# Side-chain swaps in a nanobody against a dienelactone hydrolase domain protein

The target was a dienelactone hydrolase domain-containing protein from Alphaproteobacteria.

Target sequence: MGFAAHLPASGEVMVVGYSSGAIFAEALLSIVPERFAGAVLLRPEPLSSNFRFPGMPAKPILIVAGKHDERRRHDDAAVLTQQLKKAGAVVSLHVVDAGHGWAGRNTDVTLARSCLATVATDQRALLA

Starting nanobody, numbered sequentially along the chain: QVQLQESGGGLVQPGGSLRLSCAASGRISSNSYDSWFRQAPGKEREFVAVANVAEGTEFYADSVQGRFTVSRDDAKNTVYLQMNSLKPEDTAVYYCAIFYRISLFRRREYWGQGTQVTVSS

Predicted complex (target, then binder):
Amino acid sequence: MGFAAHLPASGEVMVVGYSSGAIFAEALLSIVPERFAGAVLLRPEPLSSNFRFPGMPAKPILIVAGKHDERRRHDDAAVLTQQLKKAGAVVSLHVVDAGHGWAGRNTDVTLARSCLATVATDQRALLA
Amino acid sequence: QVQLQESGGGLVQPGGSLRLSCAASGRISSNSYDSWFRQAPGKEREFVAVANVAEGTEFYADSVQGRFTVSRDDAKNTVYLQMNSLKPEDTAVYYCAIFYRISLFRRREYWGQGTQVTVSS
Repeated sequence: MGFAAHLPASGEVMVVGYSSGAIFAEALLSIVPERFAGAVLLRPEPLSSNFRFPGMPAKPILIVAGKHDERRRHDDAAVLTQQLKKAGAVVSLHVVDAGHGWAGRNTDVTLARSCLATVATDQRALLA
Repeated sequence: QVQLQESGGGLVQPGGSLRLSCAASGRISSNSYDSWFRQAPGKEREFVAVANVAEGTEFYADSVQGRFTVSRDDAKNTVYLQMNSLKPEDTAVYYCAIFYRISLFRRREYWGQGTQVTVSS
């Protein structure tokens, strides 16, 4: 309840989640997709095998999966990608050489930072 | 820079049909996400439908699945929403929205001003 009162109506907010936080971010996208400009999902899994997201036309979503992630099914990231694409999202899927934890050399952080920086710059330019 | 103008709204009886039109001031890319949203009084704007011809995407809210269809006419730069079997719950202001991907992490969006649809006996 207080969460919704603090979010801008314009969808300027990116949601970022890791592991269980990524699953929570997916739930937020499914409930209030218009409140978010996009999402960064690190080591996610689908909410369910046949989950149906609400429509998210062209919404940018970054997914970072671990190639050796023992806590995820081999096809989890691919299934999630197709669920989001079916709903109209534009999904960037990266599979990194890592397990469930973050990859060394800041690969996950670098991808997430690039995504967030791109979004912030574009929005600032539009407002100017 | 693209301006969108909706038309075709109005009053219709339950079970009736309407076709909404969304005329664009410029060319609509074949890789655009042609979308419709609606907002009933006192409620948040909600997704209705999206299609992207180039990607083969077609997706509808559960509440309208099987009753509504998005289409486009490239020669007229116009997107349509065909609404069949209308119910009082479909009463809302309907907004055309066209989205383009501009980068891996950003979309450009254009919105119409809205057209009222009222379904009442």

All structures and changes in binding described here were computed, and none was measured.

## The CDRs and the target surface around Pro57

The first candidate combined Y33G, T57K, S103T and R106K, and predicted affinity fell sharply. In the parent sequence, CDR1 Tyr33 covered the target's Pro57, Ala58, Gly88 and Val90, and CDR3 Arg106 formed a salt bridge with its Asp122. The binder's Thr57 and Ser103 made little or no contact. The candidate could not be placed reliably on the target. Losing the tyrosine ring was a plausible cause, though no swap was isolated.

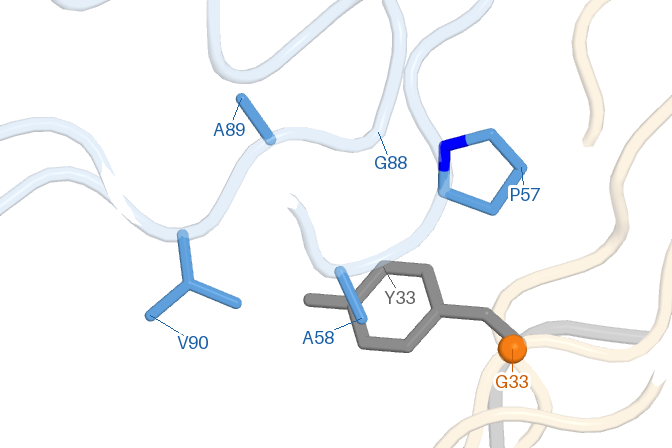
Y33G laid onto the parent's pose, with the old side chain gray, the new residue orange, and target residues including Pro57, Ala58 and Val90 blue. Throughout, dashed lines are the polar contacts of just the one model drawn; the text follows the consensus of the predictions, so the two can differ.

S35Y, F59H, F105H and R106M together were predicted to destabilize the complex severely. CDR2 Phe59 had lain against target residues Arg52 to Gly55, Lys86 and Ala87, and CDR3 Phe105 against Leu62, Cys115 and Thr118. The swaps made both rings more polar, enlarged the binder's Ser35 beside target Pro57, and removed the charge that paired with target Asp122. Any of these might explain why no dependable pose emerged.

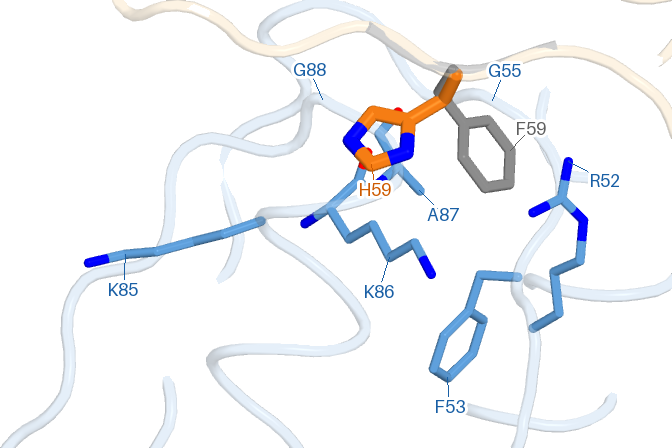
F59H overlaid on the parent's pose, near target Arg52, Phe53, Gly55, Lys86 and Ala87.

R107F alone was expected to reduce affinity greatly. CDR3 Arg107 had touched the target's Ala58 and hydrogen-bonded to its Pro57 backbone, despite the nearby positive charge of target Lys59. The candidate's placement was uncertain, suggesting that a rigid ring suited this spot less well than a long, flexible, polar side chain.

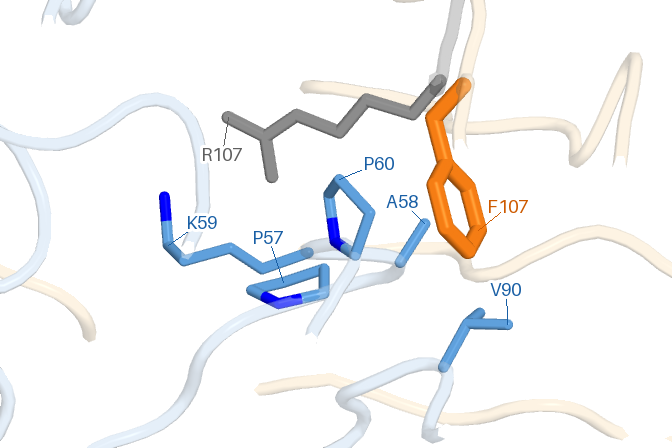
R107F superimposed on the parent's pose, beside target Pro57, Ala58 and Lys59.

With R101Y, predicted binding was much weaker. CDR3 Arg101 had rested on Val90, in a strand of the target. No trustworthy arrangement was found for the tyrosine version, perhaps because its broad ring fitted poorly there.

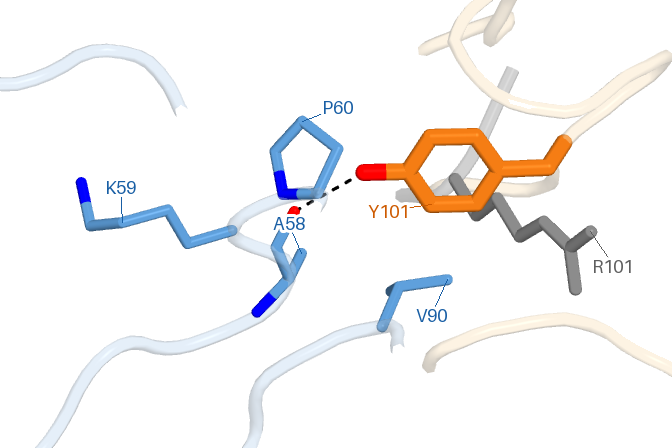
R101Y with target Ala58, Lys59, Pro60 and Val90.

F99Y added a single hydroxyl in CDR3, and predicted affinity dropped steeply. Phe99 had sat against the target's Pro57 and Ala58. A polar group may be unwelcome beside these nonpolar side chains, but the candidate gave no reliable pose in which to check.

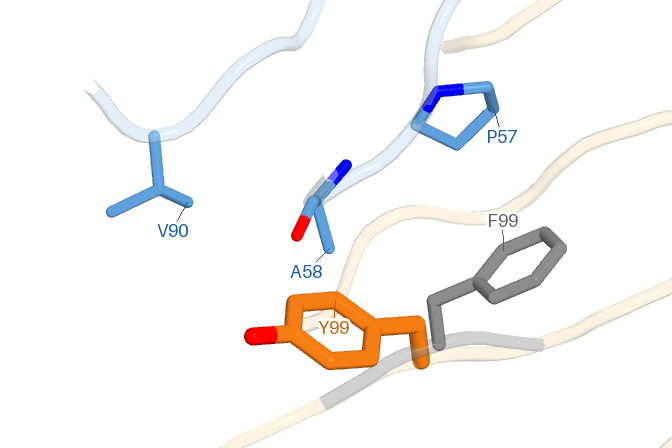
F99Y laid onto the parent's pose, near target Pro57, Ala58 and Val90.

The combination of Y33V, S35T, T57G and F105Y was expected to hurt badly. It shrank the binder's cover over target Ala58 and Val90, added a methyl beside target Pro57, removed a marginal CDR2 side chain, and gave a hydroxyl to the ring facing target Leu62 and Cys115. The complex was poorly defined, and the effects could not be separated.

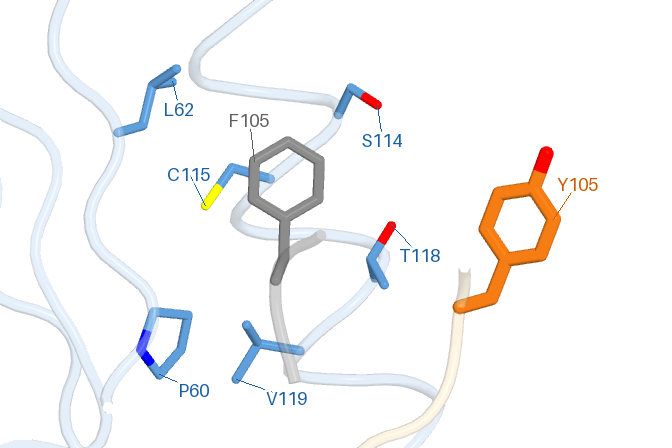
F105Y overlaid on the parent's pose, among target Leu62, Cys115, Thr118 and Val119.

Y33R on its own made predicted binding far weaker, with no settled position for the nanobody. Arginine kept a long side chain but replaced the aromatic face with a charge. The target's Pro57, Ala58, Gly88 and Val90 offered no countercharge, so this patch probably favored the flat tyrosine ring.

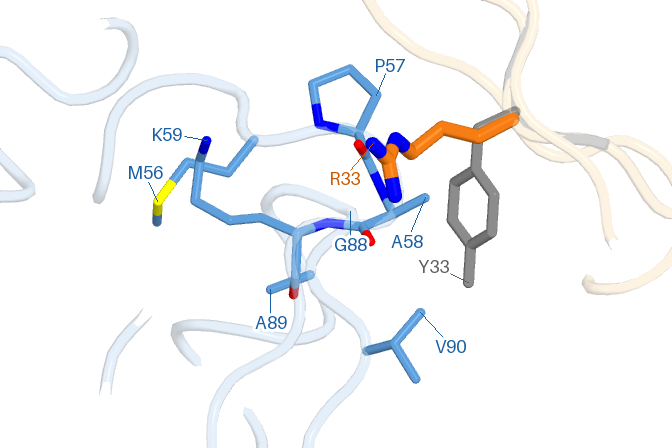
Y33R superimposed on the parent's pose, near target Pro57, Ala58, Gly88 and Val90.

## CDR2 and the target helix at Lys85 to Ala87

F59L was predicted to stabilize the complex. Of the phenylalanine's target partners, leucine kept only Ala87, and the nanobody shifted. Binder Tyr33 left target Gly88 and Val90, and binder Ser35 left target Pro57. In exchange, the binder's Glu109 hydrogen-bonded to target Ser10, and its Trp111 met target Pro8 and Ala9. The gain may therefore have come from the repositioning more than from leucine's own contact. This candidate became the parent sequence.

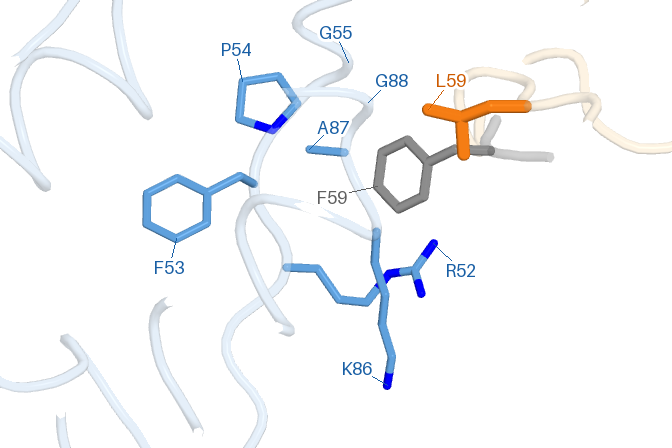
F59L with target Arg52, Phe53, Gly55, Lys86 and Ala87.

The next candidate carried V53S, T57I, L59F and R101P, and predicted affinity rose. The pose moved again, and the restored Phe59 reached target Arg52, Gly55, Lys86 and Ala87. Binder Ile57 grazed target Lys85, Lys86 and Gly88, Pro101 kept the contact with target Val90, and Ser53 made no steady contact. The binder's Tyr33 and Ser35 recovered their lost partners, while its Phe37 left target Glu34, its Glu44 lost a salt bridge to target Arg35, and its Arg107 lost a hydrogen bond to target Ser10. Leucine was evidently not required at position 59, but no single swap could be credited. All four were carried forward.

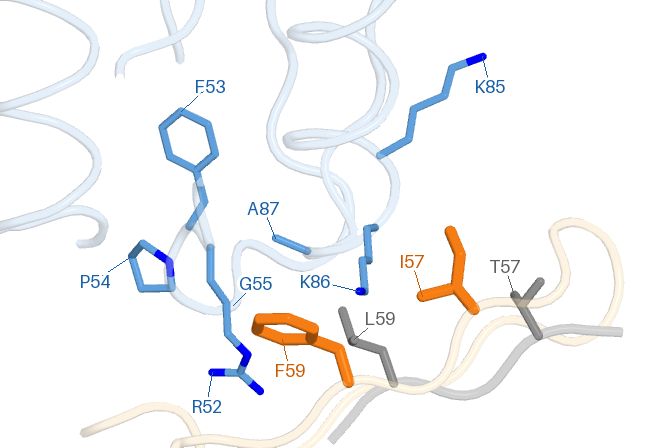
L59F and T57I near target Arg52, Gly55, Lys85, Lys86 and Ala87.

## CDR3 and the target surface from Leu62 to Asp122

Y33I, L104F, F105I and E109T were together expected to reduce affinity heavily. In the parent sequence, Phe105 lay among target Met14, Pro60, Leu62, Cys115 and Val119, Leu104 touched target Cys115, and Glu109 had no steady partner. The candidate lacked a convincing pose. Isoleucine kept positions 33 and 105 hydrophobic, so the shape of the lost rings may have mattered, although the added bulk at 104 could also have interfered.

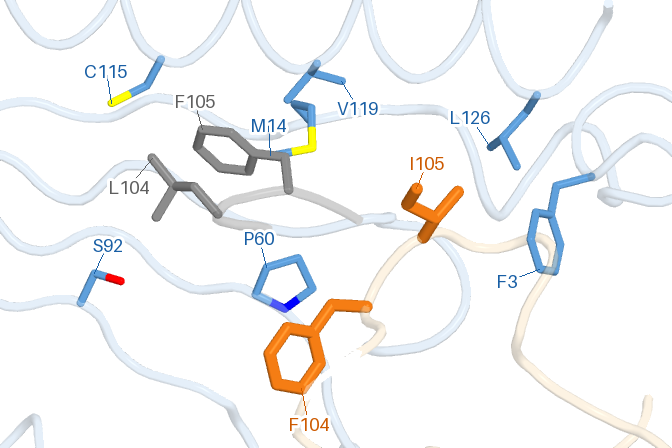
F105I and L104F laid onto the parent's pose, near target Met14, Pro60, Cys115 and Val119.

Predicted affinity also fell a long way with S103G, R107P and R108S. Of these CDR3 residues, only Arg107 had substantial contacts, with the target's Ala58 and Pro57 backbone. Proline could not donate that hydrogen bond, and it and the glycine may have reshaped the loop. The binding mode was left unresolved.

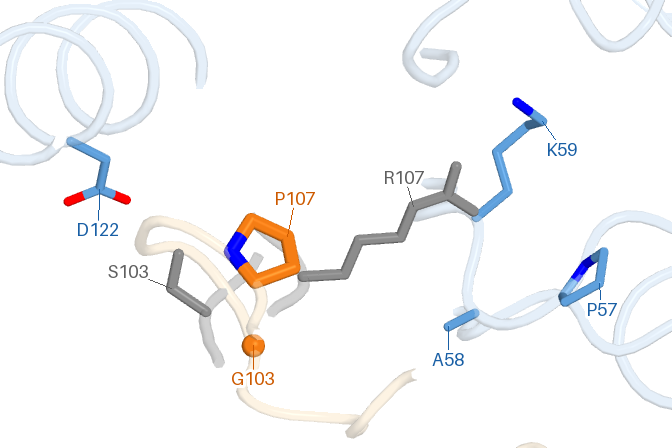
R107P and S103G overlaid on the parent's pose, with target Pro57, Ala58, Lys59 and Asp122.

V50A, F99W, F105Y and R106N were predicted to destabilize the complex strongly. Binder Val50 and Phe99 had both touched target Pro57, and one shrank while the other grew. Position 105 gained a hydroxyl in hydrophobic surroundings, and asparagine shortened the side chain that had reached target Asp122 and Leu126. With no credible pose, the cause remained open.

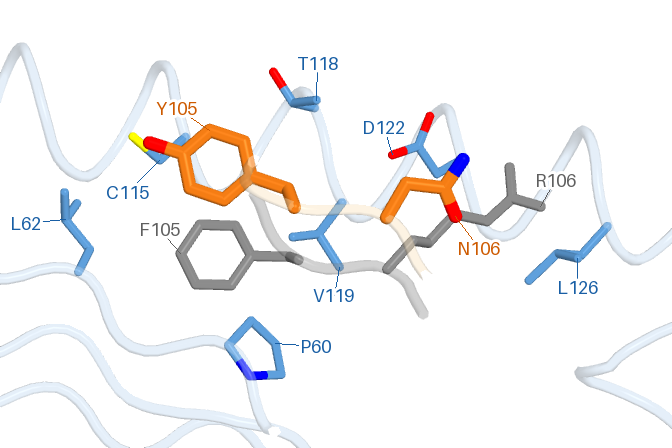
F105Y and R106N superimposed on the parent's pose, near target Leu62, Cys115, Asp122 and Leu126.

For Y33W, S103A and F105D, predicted binding was far weaker. The nanobody adopted a different pose, in which Trp33 lay against target Phe3, Phe24, Ala27, Leu28 and Ile31 and hydrogen-bonded to the Phe24 backbone. Binder Ala103 and Asp105 had no lasting contacts. Burying aspartate in the hydrophobic site of Phe105 would be costly, which may have encouraged the move.

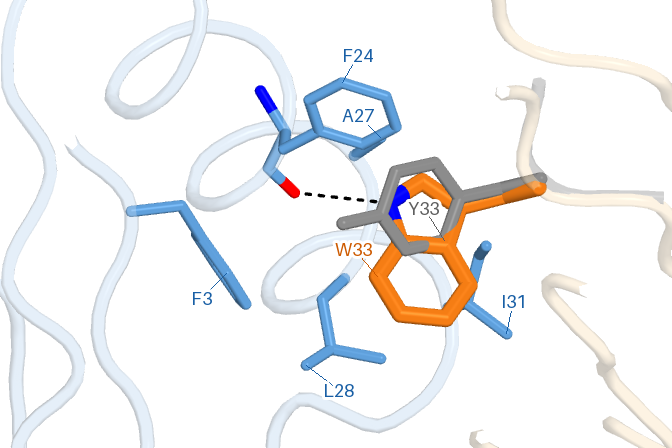
Y33W with the old binder laid onto the new pose, beside target Phe3, Phe24, Ala27, Leu28 and Ile31.

D34P, A54V, F105L and E109K were expected to hurt considerably. This candidate also sat differently, with Leu105, Pro34 and Val54 making no steady contact and Lys109 just brushing target Ile31. Only Phe105 among the replaced residues had engaged the target, making its loss a suspect, though proline could also have distorted CDR1.

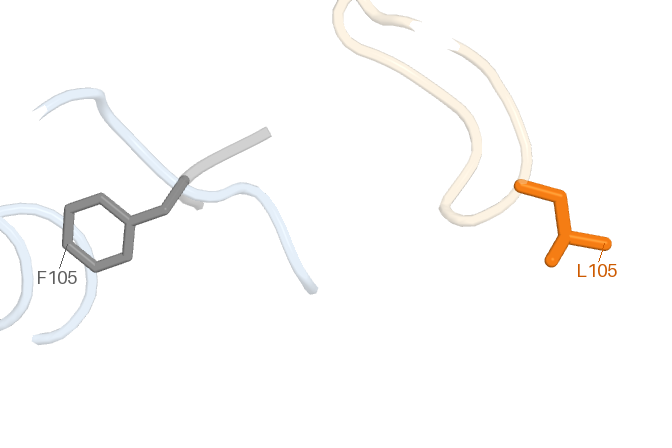
F105L with the old binder laid onto the new pose and no target residue close enough to be drawn.

A54V, L104P and R107K together were expected to enhance affinity. Binder Val54 made no steady contact. Pro104 lightly touched target Pro60, Val90 and Ser92, whereas leucine had met Cys115. Lys107 stayed on target Ala58 but lost both the backbone hydrogen bond and the close approach to target Lys59. Nearby, binder Phe105 exchanged target Val119 for Ser92, and Arg106 gained target Thr118. Less charge repulsion or a stiffer CDR3 might have helped, and the hydrogen bond appeared dispensable. All three swaps entered the parent sequence.

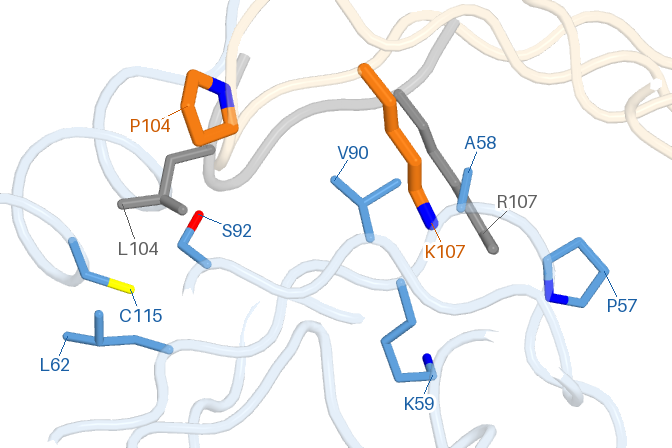
R107K and L104P near target Pro57, Ala58, Lys59, Val90, Ser92 and Cys115.

## Side chains in and around the Pro57 contact

With I57E, F99Y and Y100M, predicted affinity fell. Binder Ile57 had lain against target Lys85, and glutamate lost that contact despite its opposite charge. Tyr99 still touched target Pro57 and Ala58, position 100 stayed unengaged, and binder Phe59 gained target Pro54. The lost nonpolar contact or the added hydroxyl could have been responsible, although this time tyrosine at 99 was compatible with the pose.

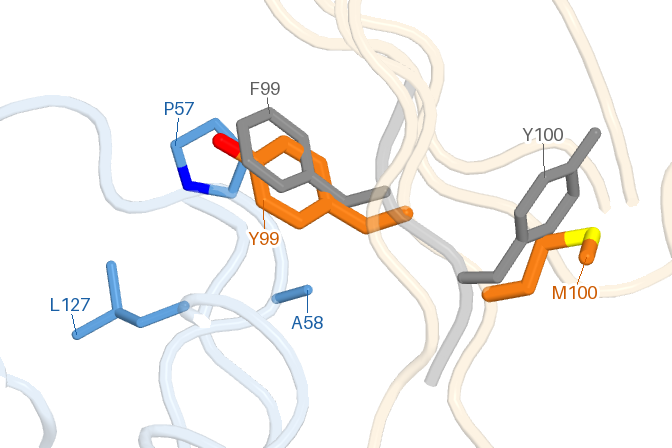
F99Y and Y100M with target Pro57, Ala58 and Leu127.

Y100E left predicted affinity essentially unchanged. Neither side chain at this CDR3 position made steady contact with the target, which probably explained the tolerance. The parent sequence was kept.

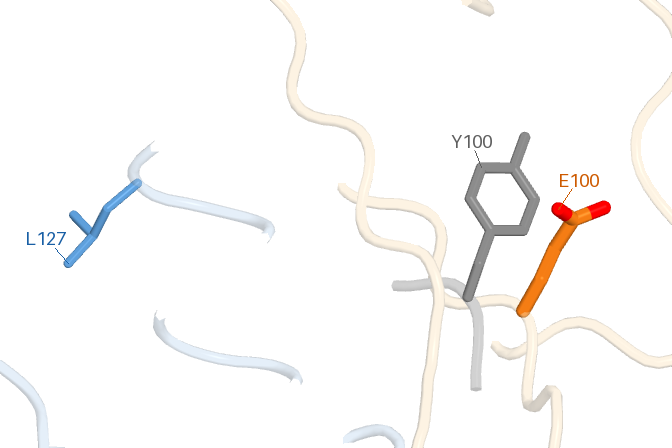
Y100E with target Leu127.

S35M was predicted to weaken binding drastically. The small CDR1 serine had been tucked against target Pro57, and the methionine candidate could not be positioned with confidence. There was probably too little room for a longer side chain.

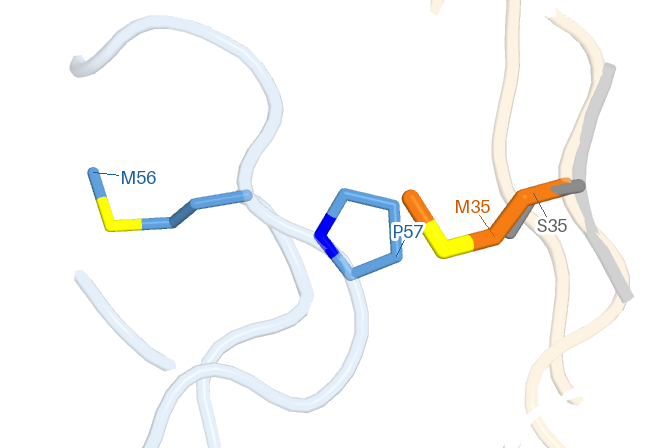
S35M laid onto the parent's pose, beside target Met56 and Pro57.

## What the target wanted from a binder

The best design overall came from the A54V, L104P and R107K candidate and also carried V53S, T57I and R101P. Its modelled interface was confident, and its predicted binding was far stronger than the starting nanobody's.

Final sequence: QVQLQESGGGLVQPGGSLRLSCAASGRISSNSYDSWFRQAPGKEREFVAVANSVEGIEFYADSVQGRFTVSRDDAKNTVYLQMNSLKPEDTAVYYCAIFYPISPFRKREYWGQGTQVTVSS

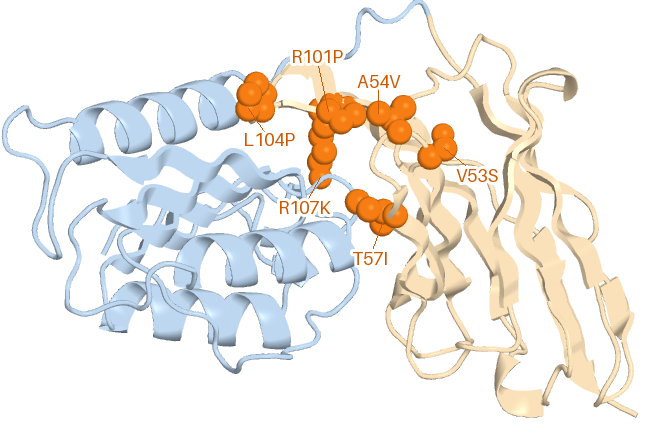
The whole final complex, with the target pale blue, the binder pale orange, and side chains that differ from the start as orange spheres.

The predictions favored a close, largely nonpolar fit around the target's Pro57 and Ala58. The binder's Ser35, Phe37, Phe47, Val50 and Phe99 surrounded the proline, while Tyr33 spanned target Ala58, Gly88 and Val90. Single swaps supported tyrosine over arginine at 33, serine over methionine at 35, and phenylalanine over tyrosine at 99.

On one flank, the predictions favored hydrophobic side chains at binder positions 57 and 59, facing target Lys85 to Ala87, with either phenylalanine or leucine workable at 59. Target Arg52 was held by the binder's Asp62 and Tyr60 backbone. On the other flank, Phe105 met target Leu62, Ser92, Cys115 and Thr118. Every candidate that replaced it had much weaker predicted binding, though each carried other swaps too. A flexible lysine or arginine suited binder position 107, prolines were accommodated at 101 and 104, and position 100 tolerated a charge.

The predictions argued against extra bulk at 35, tyrosine at 101 and phenylalanine at 107. Less conclusively, they also argued against giving up the native rings at 33 and 105, even for other hydrophobic side chains.